# Antibody Fv substitutions against a Mycobacteroides recombinase

The target is a recombinase from Mycobacteroides, possibly a single domain of it. The site combines helical, strand and loop residues, with hydrophobic patches flanked by charges. All structures and outcomes here are model predictions, untested by experiment.

Target sequence: MTTVTYTRAAQSSSKEIAGQQALCRDLCQRRGWEIATEYVDNGYGAFAHRPAFEAMVKAIESGQIQRVVIDAAYRISRSLADMNVFLDLTETHGVEVAIAQQALNAR

Starting Fv: VH: DVKLQESGGGSVKLGGSLKLSCVVSGFTISDYTMSWVRQTPEKRLELVAVIWDEEDLTYYPDNVKGRFTISRDNAENTLYLQMSSLKSEDTALYYCAREKQFQYYLDYWGQGTSVTVSS VL: DIQLTQSPASLAVSLGQRATISCRASQSRIYNGFFFMHWYQHKPGQPPKLLIKYVIKLASGVPARFSGSGSGTDFTLNIHPVEEEDTATYYCQHGHNGLMTFGGGTKLEIK

Backbone model:
Amino acid sequence: MTTVTYTRAAQSSSKEIAGQQALCRDLCQRRGWEIATEYVDNGYGAFAHRPAFEAMVKAIESGQIQRVVIDAAYRISRSLADMNVFLDLTETHGVEVAIAQQALNAR
Amino acid sequence: DVKLQESGGGSVKLGGSLKLSCVVSGFTISDYTMSWVRQTPEKRLELVAVIWDEEDLTYYPDNVKGRFTISRDNAENTLYLQMSSLKSEDTALYYCAREKQFQYYLDYWGQGTSVTVSS
Amino acid sequence: DIQLTQSPASLAVSLGQRATISCRASQSRIYNGFFFMHWYQHKPGQPPKLLIKYVIKLASGVPARFSGSGSGTDFTLNIHPVEEEDTATYYCQHGHNGLMTFGGGTKLEIK
């Protein structure tokens, strides 16, 4: 199962991106998931055109991705409508969405 | 057609044991996260056990941990809940329910099987 | 742990009017997953039925008179127009990997 991460900072910040990646990598390590790609949009707001997010969406549509890991839901969108569009996409393509800040320590 | 059917409920004395079963059809049980949820006499819904579709990882809330064991038989498409050291607060209608991992909701539930714990 | 408080505990609504059921998540823990709020309908003698997933998305086969909304810690189920068949207990549920918390339930009666 191909697992990817997505991280985004509205203002350019290597430190913020590294912090998000650390949470996503920790969840993946604890679950035994190997990360194939880390998608990063550093300096892009939630309503901007986000190159890494768009690339990830295309990879989902082509069946290349089976799991997306994010630290928090609002990395995708702060709008319920936009988030539901993304969740419809992932559901249609059988893609699991895991959120590190809400994941259990179930081992 | 997705169906879940619980069985094995009944009356049992304090400190007793009971094993519940849930036979599923219309899907392969090993492809899904399965849960036991109970409805108390006060009509509250409570999660009592989860078994994930990968690695047979399990979760129990503190009030049943060490007393309840969830398990499955993938060849028989059957989920189990072994209950021991039963208490009066375990009196409830027990449902099995299905979740595909990381959907965070239960899309199909069984009809439930009643457990009564009496002194 | 997230605690969910539903209000009211019960309500009676005239046929054709609007029923509004509230679910409030506790502030004892900070969660970024407010999108993982779901609603169930439970009629006597039937299994619980998923109505709404992800705050606003109707489950398959659920009529459009059901709708959900919410933000932050406050979430709402609306039924408009209310029909006789809507007599049931409604539960909100917050879910994340391995933890599911249910609200206390709201009993809806058609008067």
């Amino acid at each position: 199962m191909t697992t990817v991460t997505y991280t985004r900072a509205a203002q350019s910040s290597s430190k913020e991106i590294a912090g998000q990646q650390a949470l996503c990598r920790d969840l993946c390590q604890r679950r035994g998931w190997e990360i194939a790609t880390e998608y990063v949009d550093n300096g892009y707001g939630a309503f901007a055109h986000r190159p890494a997010f768009e690339a990830m969406v295309k990879a989902i549509e082509s069946g290349q991705i089976q799991r997306v890991v994010i630290d928090a839901a609002y990395r995708i969108s702060r709008s319920l409508a936009d988030m539901n569009v993304f969740l419809d996409l992932t559901e249609t393509h059988g893609v699991e969405v895991a959120i590190a800040q809400q994941a259990l320590n179930a081992r | 057609d997705v169906k879940l059917q619980e069985s094995g409920g009944g009356s049992v004395k304090l400190g007793g044991s009971l094993k519940l079963s849930c036979v599923v059809s219309g899907f392969t049980i090993s492809d899904y996260t399965m849960s036991w949820v109970r409805q108390t006499p006060e009509k509250r819904l409570e999660l009592v056990a989860v078994i994930w579709d990968e690695e047979d990882l399990t979760y129990y809330p503190d009030n049943v941990k060490g007393r309840f064991t969830i398990s499955r038989d993938n060849a028989e498409n059957t989920l189990y809940l072994q209950m021991s050291s039963l208490k009066s607060e375990d009196t409830a209608l027990y449902y099995c329910a299905r979740e595909k991992q990381f959907q965070y909701y239960l899309d199909y539930w069984g009809q439930g099987t009643s457990v009564t714990v009496s002194s | 742990d997230i605690q969910l408080t539903q209000s009211p505990a019960s309500l009676a609504v005239s046929l054709g009017q609007r029923a509004t059921i509230s679910c409030r998540a506790s502030q004892s823990r900070i969660y970024n997953g407010f999108f993982f709020m779901h609603w169930y309908q439970h009629k006597p003698g039937q299994p619980p039925k998923l109505l709404i997933k992800y705050v606003i998305k109707l489950a398959s086969g659920v009529p459009a008179r059901f709708s959900g909304s919410g933000s932050g810690t406050d979430f709402t189920l609306n039924i408009h127009p209310v029909e006789e068949e809507d007599t049931a207990t409604y539960y909100c549920q917050h879910g994340h990997n391995g933890l599911m918390t249910f609200g206390g339930g709201t009993k809806l009666e058609i008067k």

Numbering is sequential along each chain. Binder residues are marked heavy or light; unmarked residues are the target's. Each mutant is compared with the template, the best design so far.

Initially, the light chain covers helical Leu80, Met83 and Leu87 and forms salt bridges with Asp88 and Glu91, while heavy Phe102 rests against Trp33, Glu96 and Ala98.

## 1. CDR-H3 and CDR-L1

Heavy Tyr105Gly + light Gly33Leu + light Phe35Trp ranks lower than the template. Light Phe35 originally packs against Leu80 and Met83, whereas heavy Tyr105 only grazes Glu91 and light Gly33 has no stable contact. Tryptophan may fit that hydrophobic patch poorly, but the mutant has no reliable pose to confirm this.

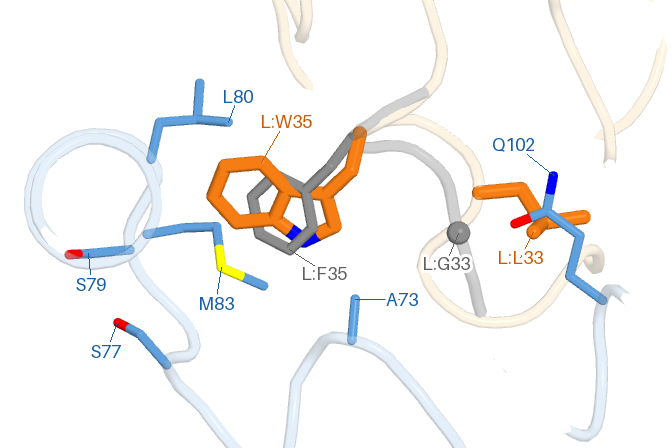
Light Phe35Trp and light Gly33Leu near Leu80 and Met83, with old side chains gray, new ones orange and target residues blue. Each close-up shows one of several predicted models, with close polar atoms joined by dashes; the text counts only contacts that most of the models share.

## 2. The light-chain loops

The predicted effect of light Phe35Leu + light Tyr54Phe + light Gly98Asn is negative. The substitutions remove the ring against Leu80 and Met83, strip the hydroxyl from the residue covering Leu87, and add a side chain near Leu104. Lost aromatic packing is a possible cause, although the mutant cannot be placed with confidence.

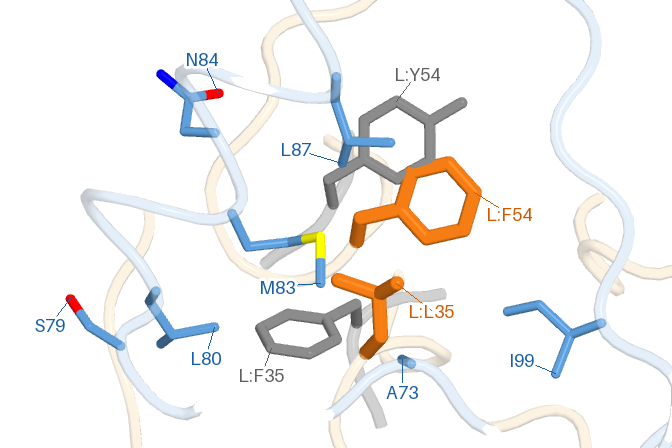
Light Phe35Leu and light Tyr54Phe with Leu80, Met83 and Leu87.

## 3. CDR-H3 and CDR-L1

Heavy Gln101Glu + light Tyr31Asp + light Asn32Leu is far superior by the score and becomes the template. Heavy Gln101 only brushed Arg31 and Glu96; glutamate forms a salt bridge with Arg31, which plausibly outweighs repulsion from Glu96. Neighboring heavy Phe102 gains packing on Ile99 and Gln102, and its backbone hydrogen-bonds to the latter.

Light residue 32 leaves Tyr74, and both new light-chain residues lightly touch Gln101. The individual contributions are not separated.

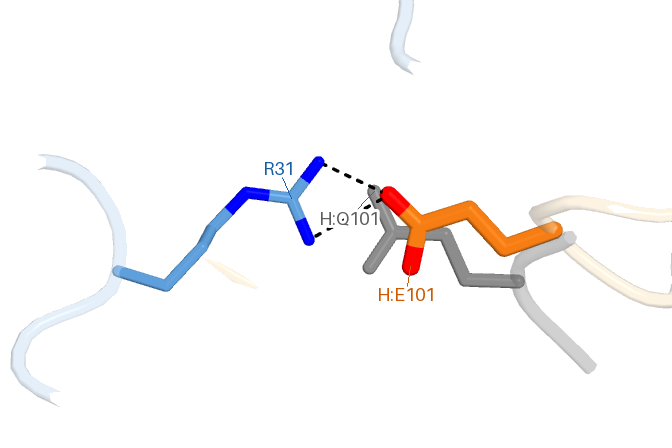
Heavy Gln101Glu beside Arg31, with the old binder laid onto the new pose.

## 4. CDR-H2, CDR-H3 and CDR-L2

Heavy Tyr59Phe + heavy Glu101Arg + light Tyr54Val is expected to be a much weaker binder. Arginine replaces the salt bridge to Arg31 with a like-charge encounter, a likely penalty. The pose shifts: heavy Phe102 leaves Trp33 and Ala98 for Ala73 and Leu87, and heavy residues 52 and 59 lose their packing on Leu104. Light Val54 still reaches Leu87.

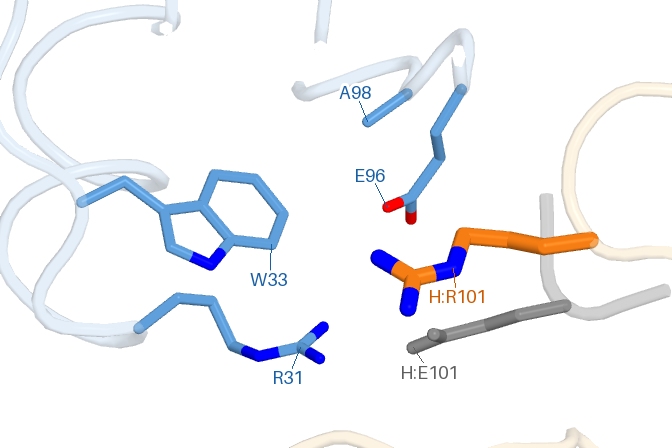
Heavy Glu101Arg with Arg31, Trp33 and Glu96.

## 5. CDR-H3, CDR-L2 and CDR-L3

Heavy Tyr105Phe + light Tyr54Ala + light His96Leu is computed to be highly unfavorable. Leucine cannot reproduce the hydrogen bond from light His96 to Gln102, and alanine offers Leu87 much less surface than tyrosine. Either loss could matter, but no dependable pose emerges.

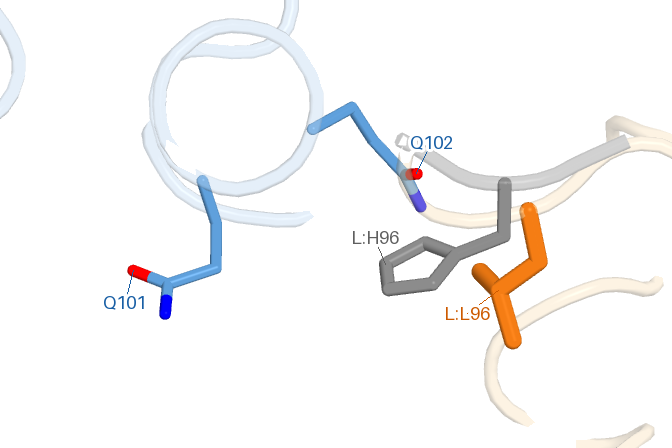
Light His96Leu near Gln101 and Gln102.

## 6. CDR-H3, CDR-L1 and CDR-L3

Heavy Phe102Leu + light Leu32His + light Gly98Ser ranks far lower. In the template, heavy Phe102 nestles among Trp33, Ala98, Ile99, Gln102 and Ala103, while the two light-chain residues make only marginal contact. Losing the ring is therefore the likeliest explanation, though the mutant's placement is uncertain.

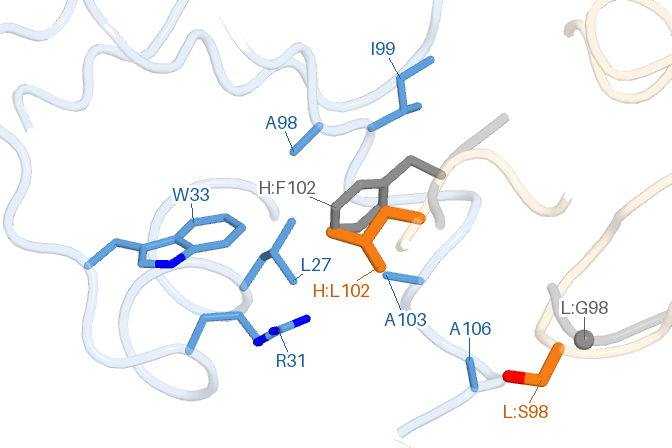
Heavy Phe102Leu and light Gly98Ser with Trp33, Ala98, Ile99 and Ala106.

## 7. CDR-H3 and CDR-L3

For heavy Gln103Leu + light Asn97Gln the predicted effect is positive, and both substitutions are carried forward. Light Asn97 bonded to Gln102 through its own backbone. The longer glutamine hydrogen-bonds to the backbone of Gln101 and packs against both Gln101 and Gln102.

Heavy residue 103 gives up a hydrogen bond to the Val97 backbone and merely brushes Ile99. Elsewhere, heavy Glu54 gains a salt bridge with Arg31 and light Tyr54 a hydrogen bond to Glu91. Together, the gains appear to outweigh the lost bond.

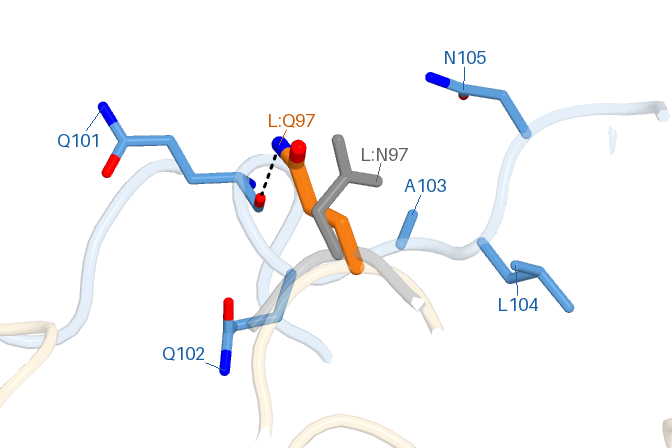
Light Asn97Gln beside Gln101 and Gln102.

## 8. CDR-H3 and CDR-L2

Heavy Tyr105Glu + light Val55Pro + light Ile56Leu is inferior by the score. Both light-chain positions stay on Leu80, but light residue 56 loses Asn84 and heavy Glu105 makes no lasting contact. Light Tyr54 trades its hydrogen bond to Glu91 for one from its backbone to Asn84, while light Lys57 gains a salt bridge with Glu91. These mixed changes do not clearly explain the result.

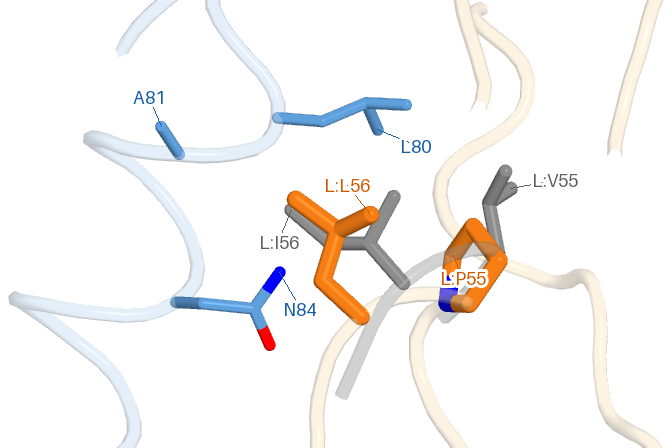
Light Ile56Leu and light Val55Pro with Leu80, Ala81 and Asn84.

## 9. The light-chain loops

Light Phe34Asn + light Lys57Tyr + light Gln97Asp is expected to bind much more weakly. It removes a ring from Leu80, the positive charge paired with Asp88, and the amide bonded to the Gln101 backbone. Aspartate is shorter and normally cannot donate a hydrogen bond. Each loss may contribute, but the mutant yields no trustworthy pose.

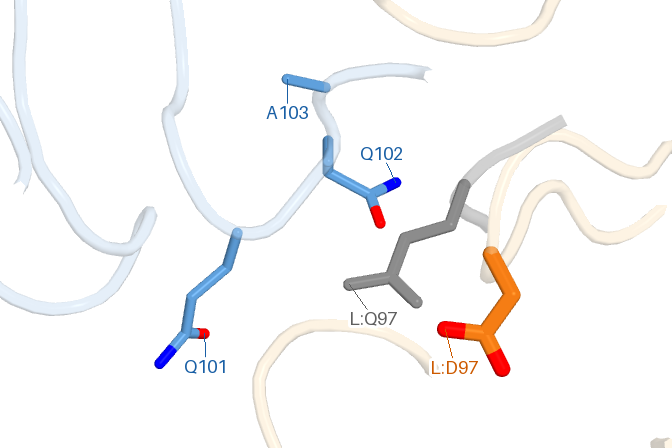
Light Gln97Asp near Gln101 and Gln102, with the mutant laid onto the template's pose.

## 10. The light-chain loops

Light Phe34Val + light Tyr54Gln + light Gly98Phe is far inferior by the score. Light Phe34 covers Leu80 in the template, and light Tyr54 both packs on Leu87 and bonds to Glu91. Removing these rings probably costs hydrophobic contact, and phenylalanine may crowd the space near Leu104. The new arrangement remains unresolved.

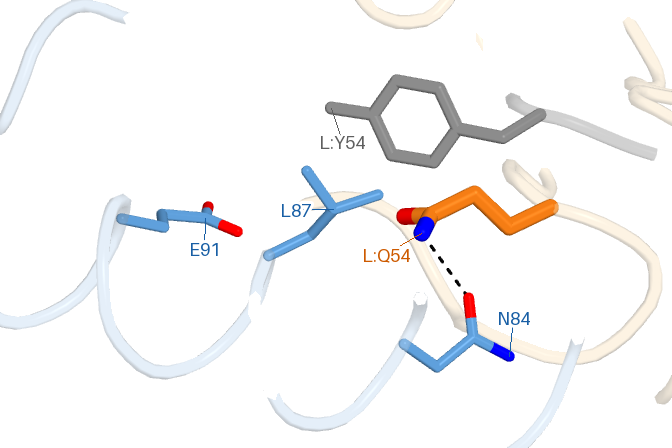
Light Tyr54Gln with Asn84, Leu87 and Glu91.

## 11. CDR-H2, CDR-H3 and CDR-L1

Heavy Asp53Leu + heavy Phe102Leu + light Phe34Gly is computed to be strongly unfavorable. Heavy Leu102 retains Ala98, Gln102 and Ala103 but loses Leu27, Trp33, Ile99 and the backbone hydrogen bond, suggesting that leucine underfills this pocket. The salt bridge from heavy Asp53 to Arg31 and the packing of light Phe34 on Leu80 also disappear. New salt bridges to Arg30 and Glu91 apparently cannot compensate.

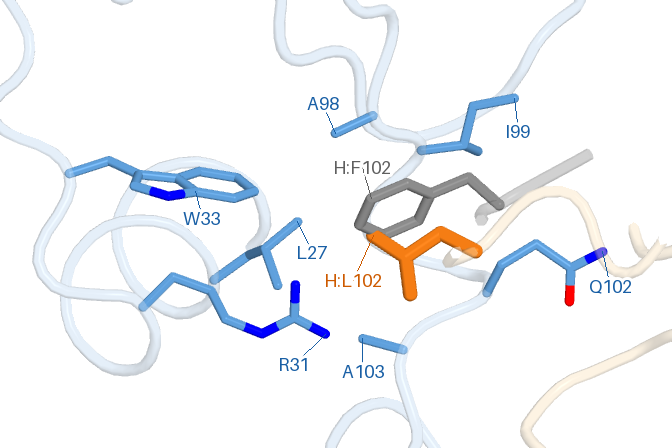
Heavy Phe102Leu among Leu27, Trp33, Ala98 and Ile99.

## 12. CDR-H2, CDR-H3 and CDR-L1

Heavy Trp52Thr + heavy Glu99Ile + light Ile30Asn ranks higher and becomes the template. Threonine packs against Leu104 as tryptophan did, so this contact does not require a large ring. The other two positions have no persistent target contact before or after. The contacts leave the improvement unexplained.

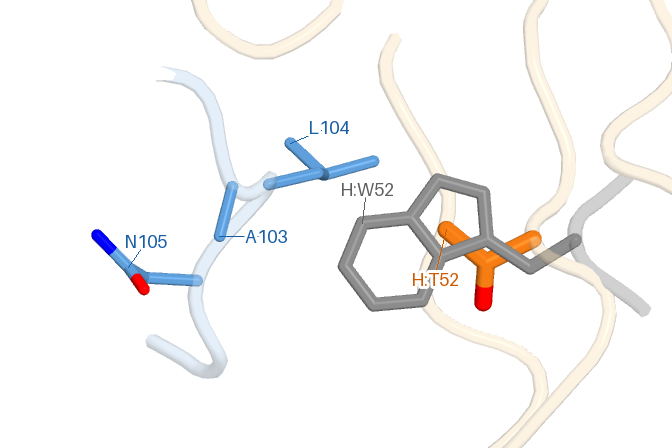
Heavy Trp52Thr beside Ala103, Leu104 and Asn105.

## 13. CDR-H2, CDR-L1 and CDR-L3

The predicted effect of heavy Leu57Phe + light Phe35Glu + light Gln97Leu is strongly negative. Light Phe35 lay against Ala73, Leu80, Met83 and Leu87; glutamate, presumably ill-suited to that nonpolar surface, makes no stable contact. Light Leu97 still packs on Gln102 but cannot form the side-chain bond to the Gln101 backbone. Heavy Phe57 keeps Leu104 and Asn105 while losing Ala106.

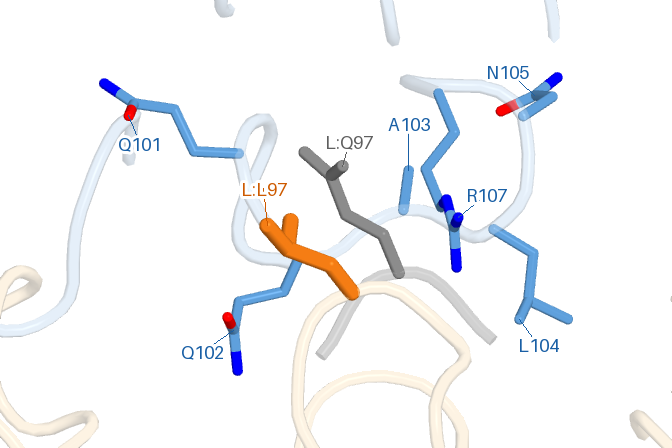
Light Gln97Leu with Gln101 and Gln102.

## 14. CDR-H2 and CDR-H3

Heavy Glu55Asn + heavy Phe102Leu ranks much lower. Heavy residue 55, previously a glancing contact, now bonds to the Arg30 backbone and packs on Arg31. Heavy Leu102, however, leaves the pocket for Leu87 and Val97, and light Phe35 loses Leu80. This agrees with the earlier heavy Phe102Leu mutants and suggests that the ring anchors the pose.

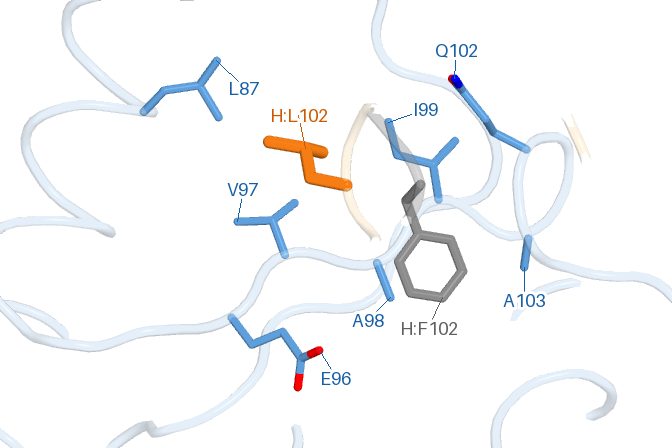
Heavy Phe102Leu with Leu87, Val97, Ala98 and Ile99.

## 15. CDR-H2, CDR-H3 and CDR-L3

A much weaker binder is expected from heavy Leu57Phe + heavy Phe102Trp + light Gly95Leu. Tryptophan keeps the pocket packing, extends it to Arg31, Glu96 and Val97, and hydrogen-bonds to Glu96. However, heavy residue 102 and light residues 95 and 96 lose their hydrogen bonds to Gln102, and light Gln97 loses its bond to Gln101. Heavy Phe57 again misses Ala106. Added bulk in either CDR3 loop may disrupt the polar network.

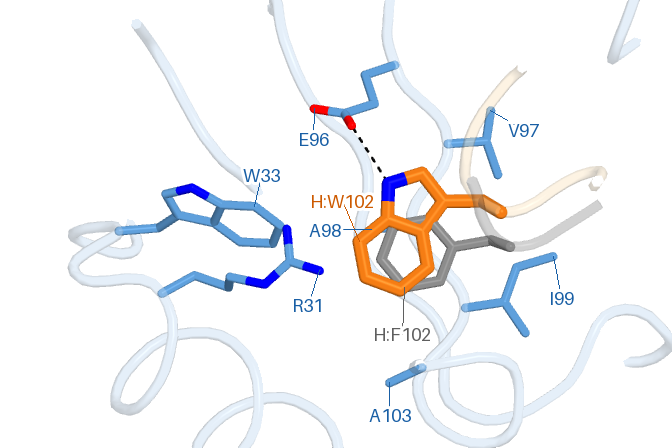
Heavy Phe102Trp among Arg31, Trp33, Glu96 and Ala98.

## 16. CDR-H2, CDR-L2 and CDR-L3

Heavy Glu55Ser + light Lys57Arg + light Gly95Val is computed to be unfavorable. Arginine preserves the Asp88 salt bridge and adds packing, while serine gives up only faint contacts with Arg30 and Arg31. Light Val95 loses glycine's backbone bond to Gln102. Heavy Phe102 and light His96 also lose their bonds there, and light Gln97 swaps its bond to Gln101 for a backbone bond to Gln102. As with leucine, a side chain at light position 95 may disturb this network.

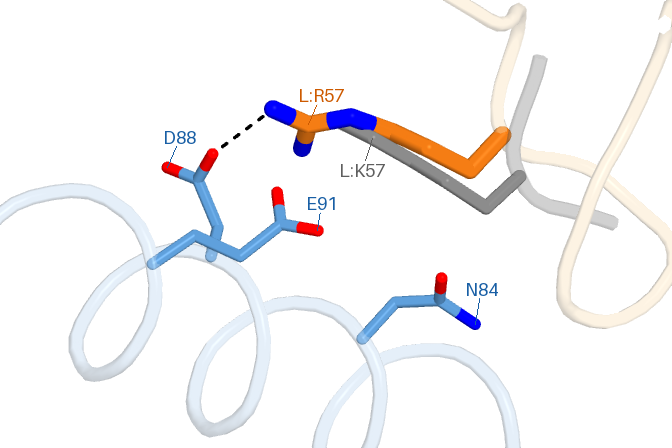
Light Lys57Arg with Asn84, Asp88 and Glu91.

## The resulting design

The best design is mutant 12, which ranks far higher than the starting Fv and has a confidently predicted interface. It carries heavy Trp52Thr + Glu99Ile + Gln101Glu + Gln103Leu and light Ile30Asn + Tyr31Asp + Asn32Leu + Asn97Gln.

Final Fv: VH: DVKLQESGGGSVKLGGSLKLSCVVSGFTISDYTMSWVRQTPEKRLELVAVITDEEDLTYYPDNVKGRFTISRDNAENTLYLQMSSLKSEDTALYYCARIKEFLYYLDYWGQGTSVTVSS VL: DIQLTQSPASLAVSLGQRATISCRASQSRNDLGFFFMHWYQHKPGQPPKLLIKYVIKLASGVPARFSGSGSGTDFTLNIHPVEEEDTATYYCQHGHQGLMTFGGGTKLEIK

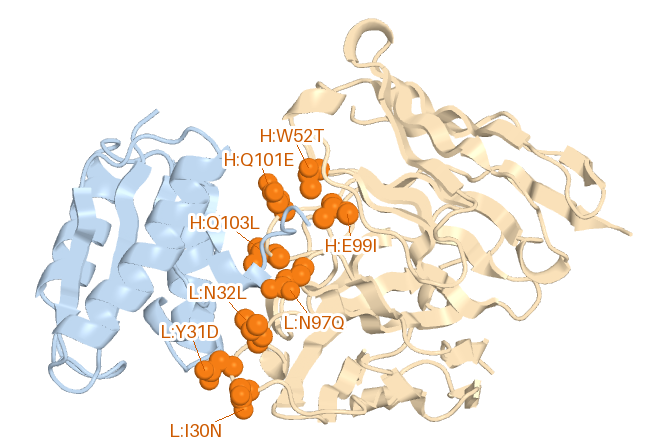
The final complex, with the target pale blue, the binder pale orange and side chains that differ from the start as orange spheres.

## What the predictions favor

Because substitutions were made in groups, preferences at single positions are inferences. The predictions favor phenylalanine at heavy 102, in the pocket lined by Leu27, Trp33, Ala98 and Ile99. They also favor aromatic rings over the hydrophobic helix face: light Phe34 on Leu80, light Phe35 on Leu80, Met83 and Leu87, and light Tyr54 on Leu87, with a hydrogen bond to Glu91.

Complementary charges flank this core. Heavy Glu54 and Glu101 pair with Arg31, while light Lys53 and Lys57 pair with Glu91 and Asp88. Gln101 and Gln102 suit hydrogen-bonding partners, supplied by heavy Tyr104 and light Gly95, His96 and Gln97. Leu104 is covered by heavy Thr52, Leu57 and Tyr59.

The predictions argue against a positive charge facing Arg31, leucine at heavy 102, and smaller or polar replacements for the rings on the helix. They also disfavor bulk at light 95 and nonpolar residues at light 96 or 97, where the modelled interface uses hydrogen bonds.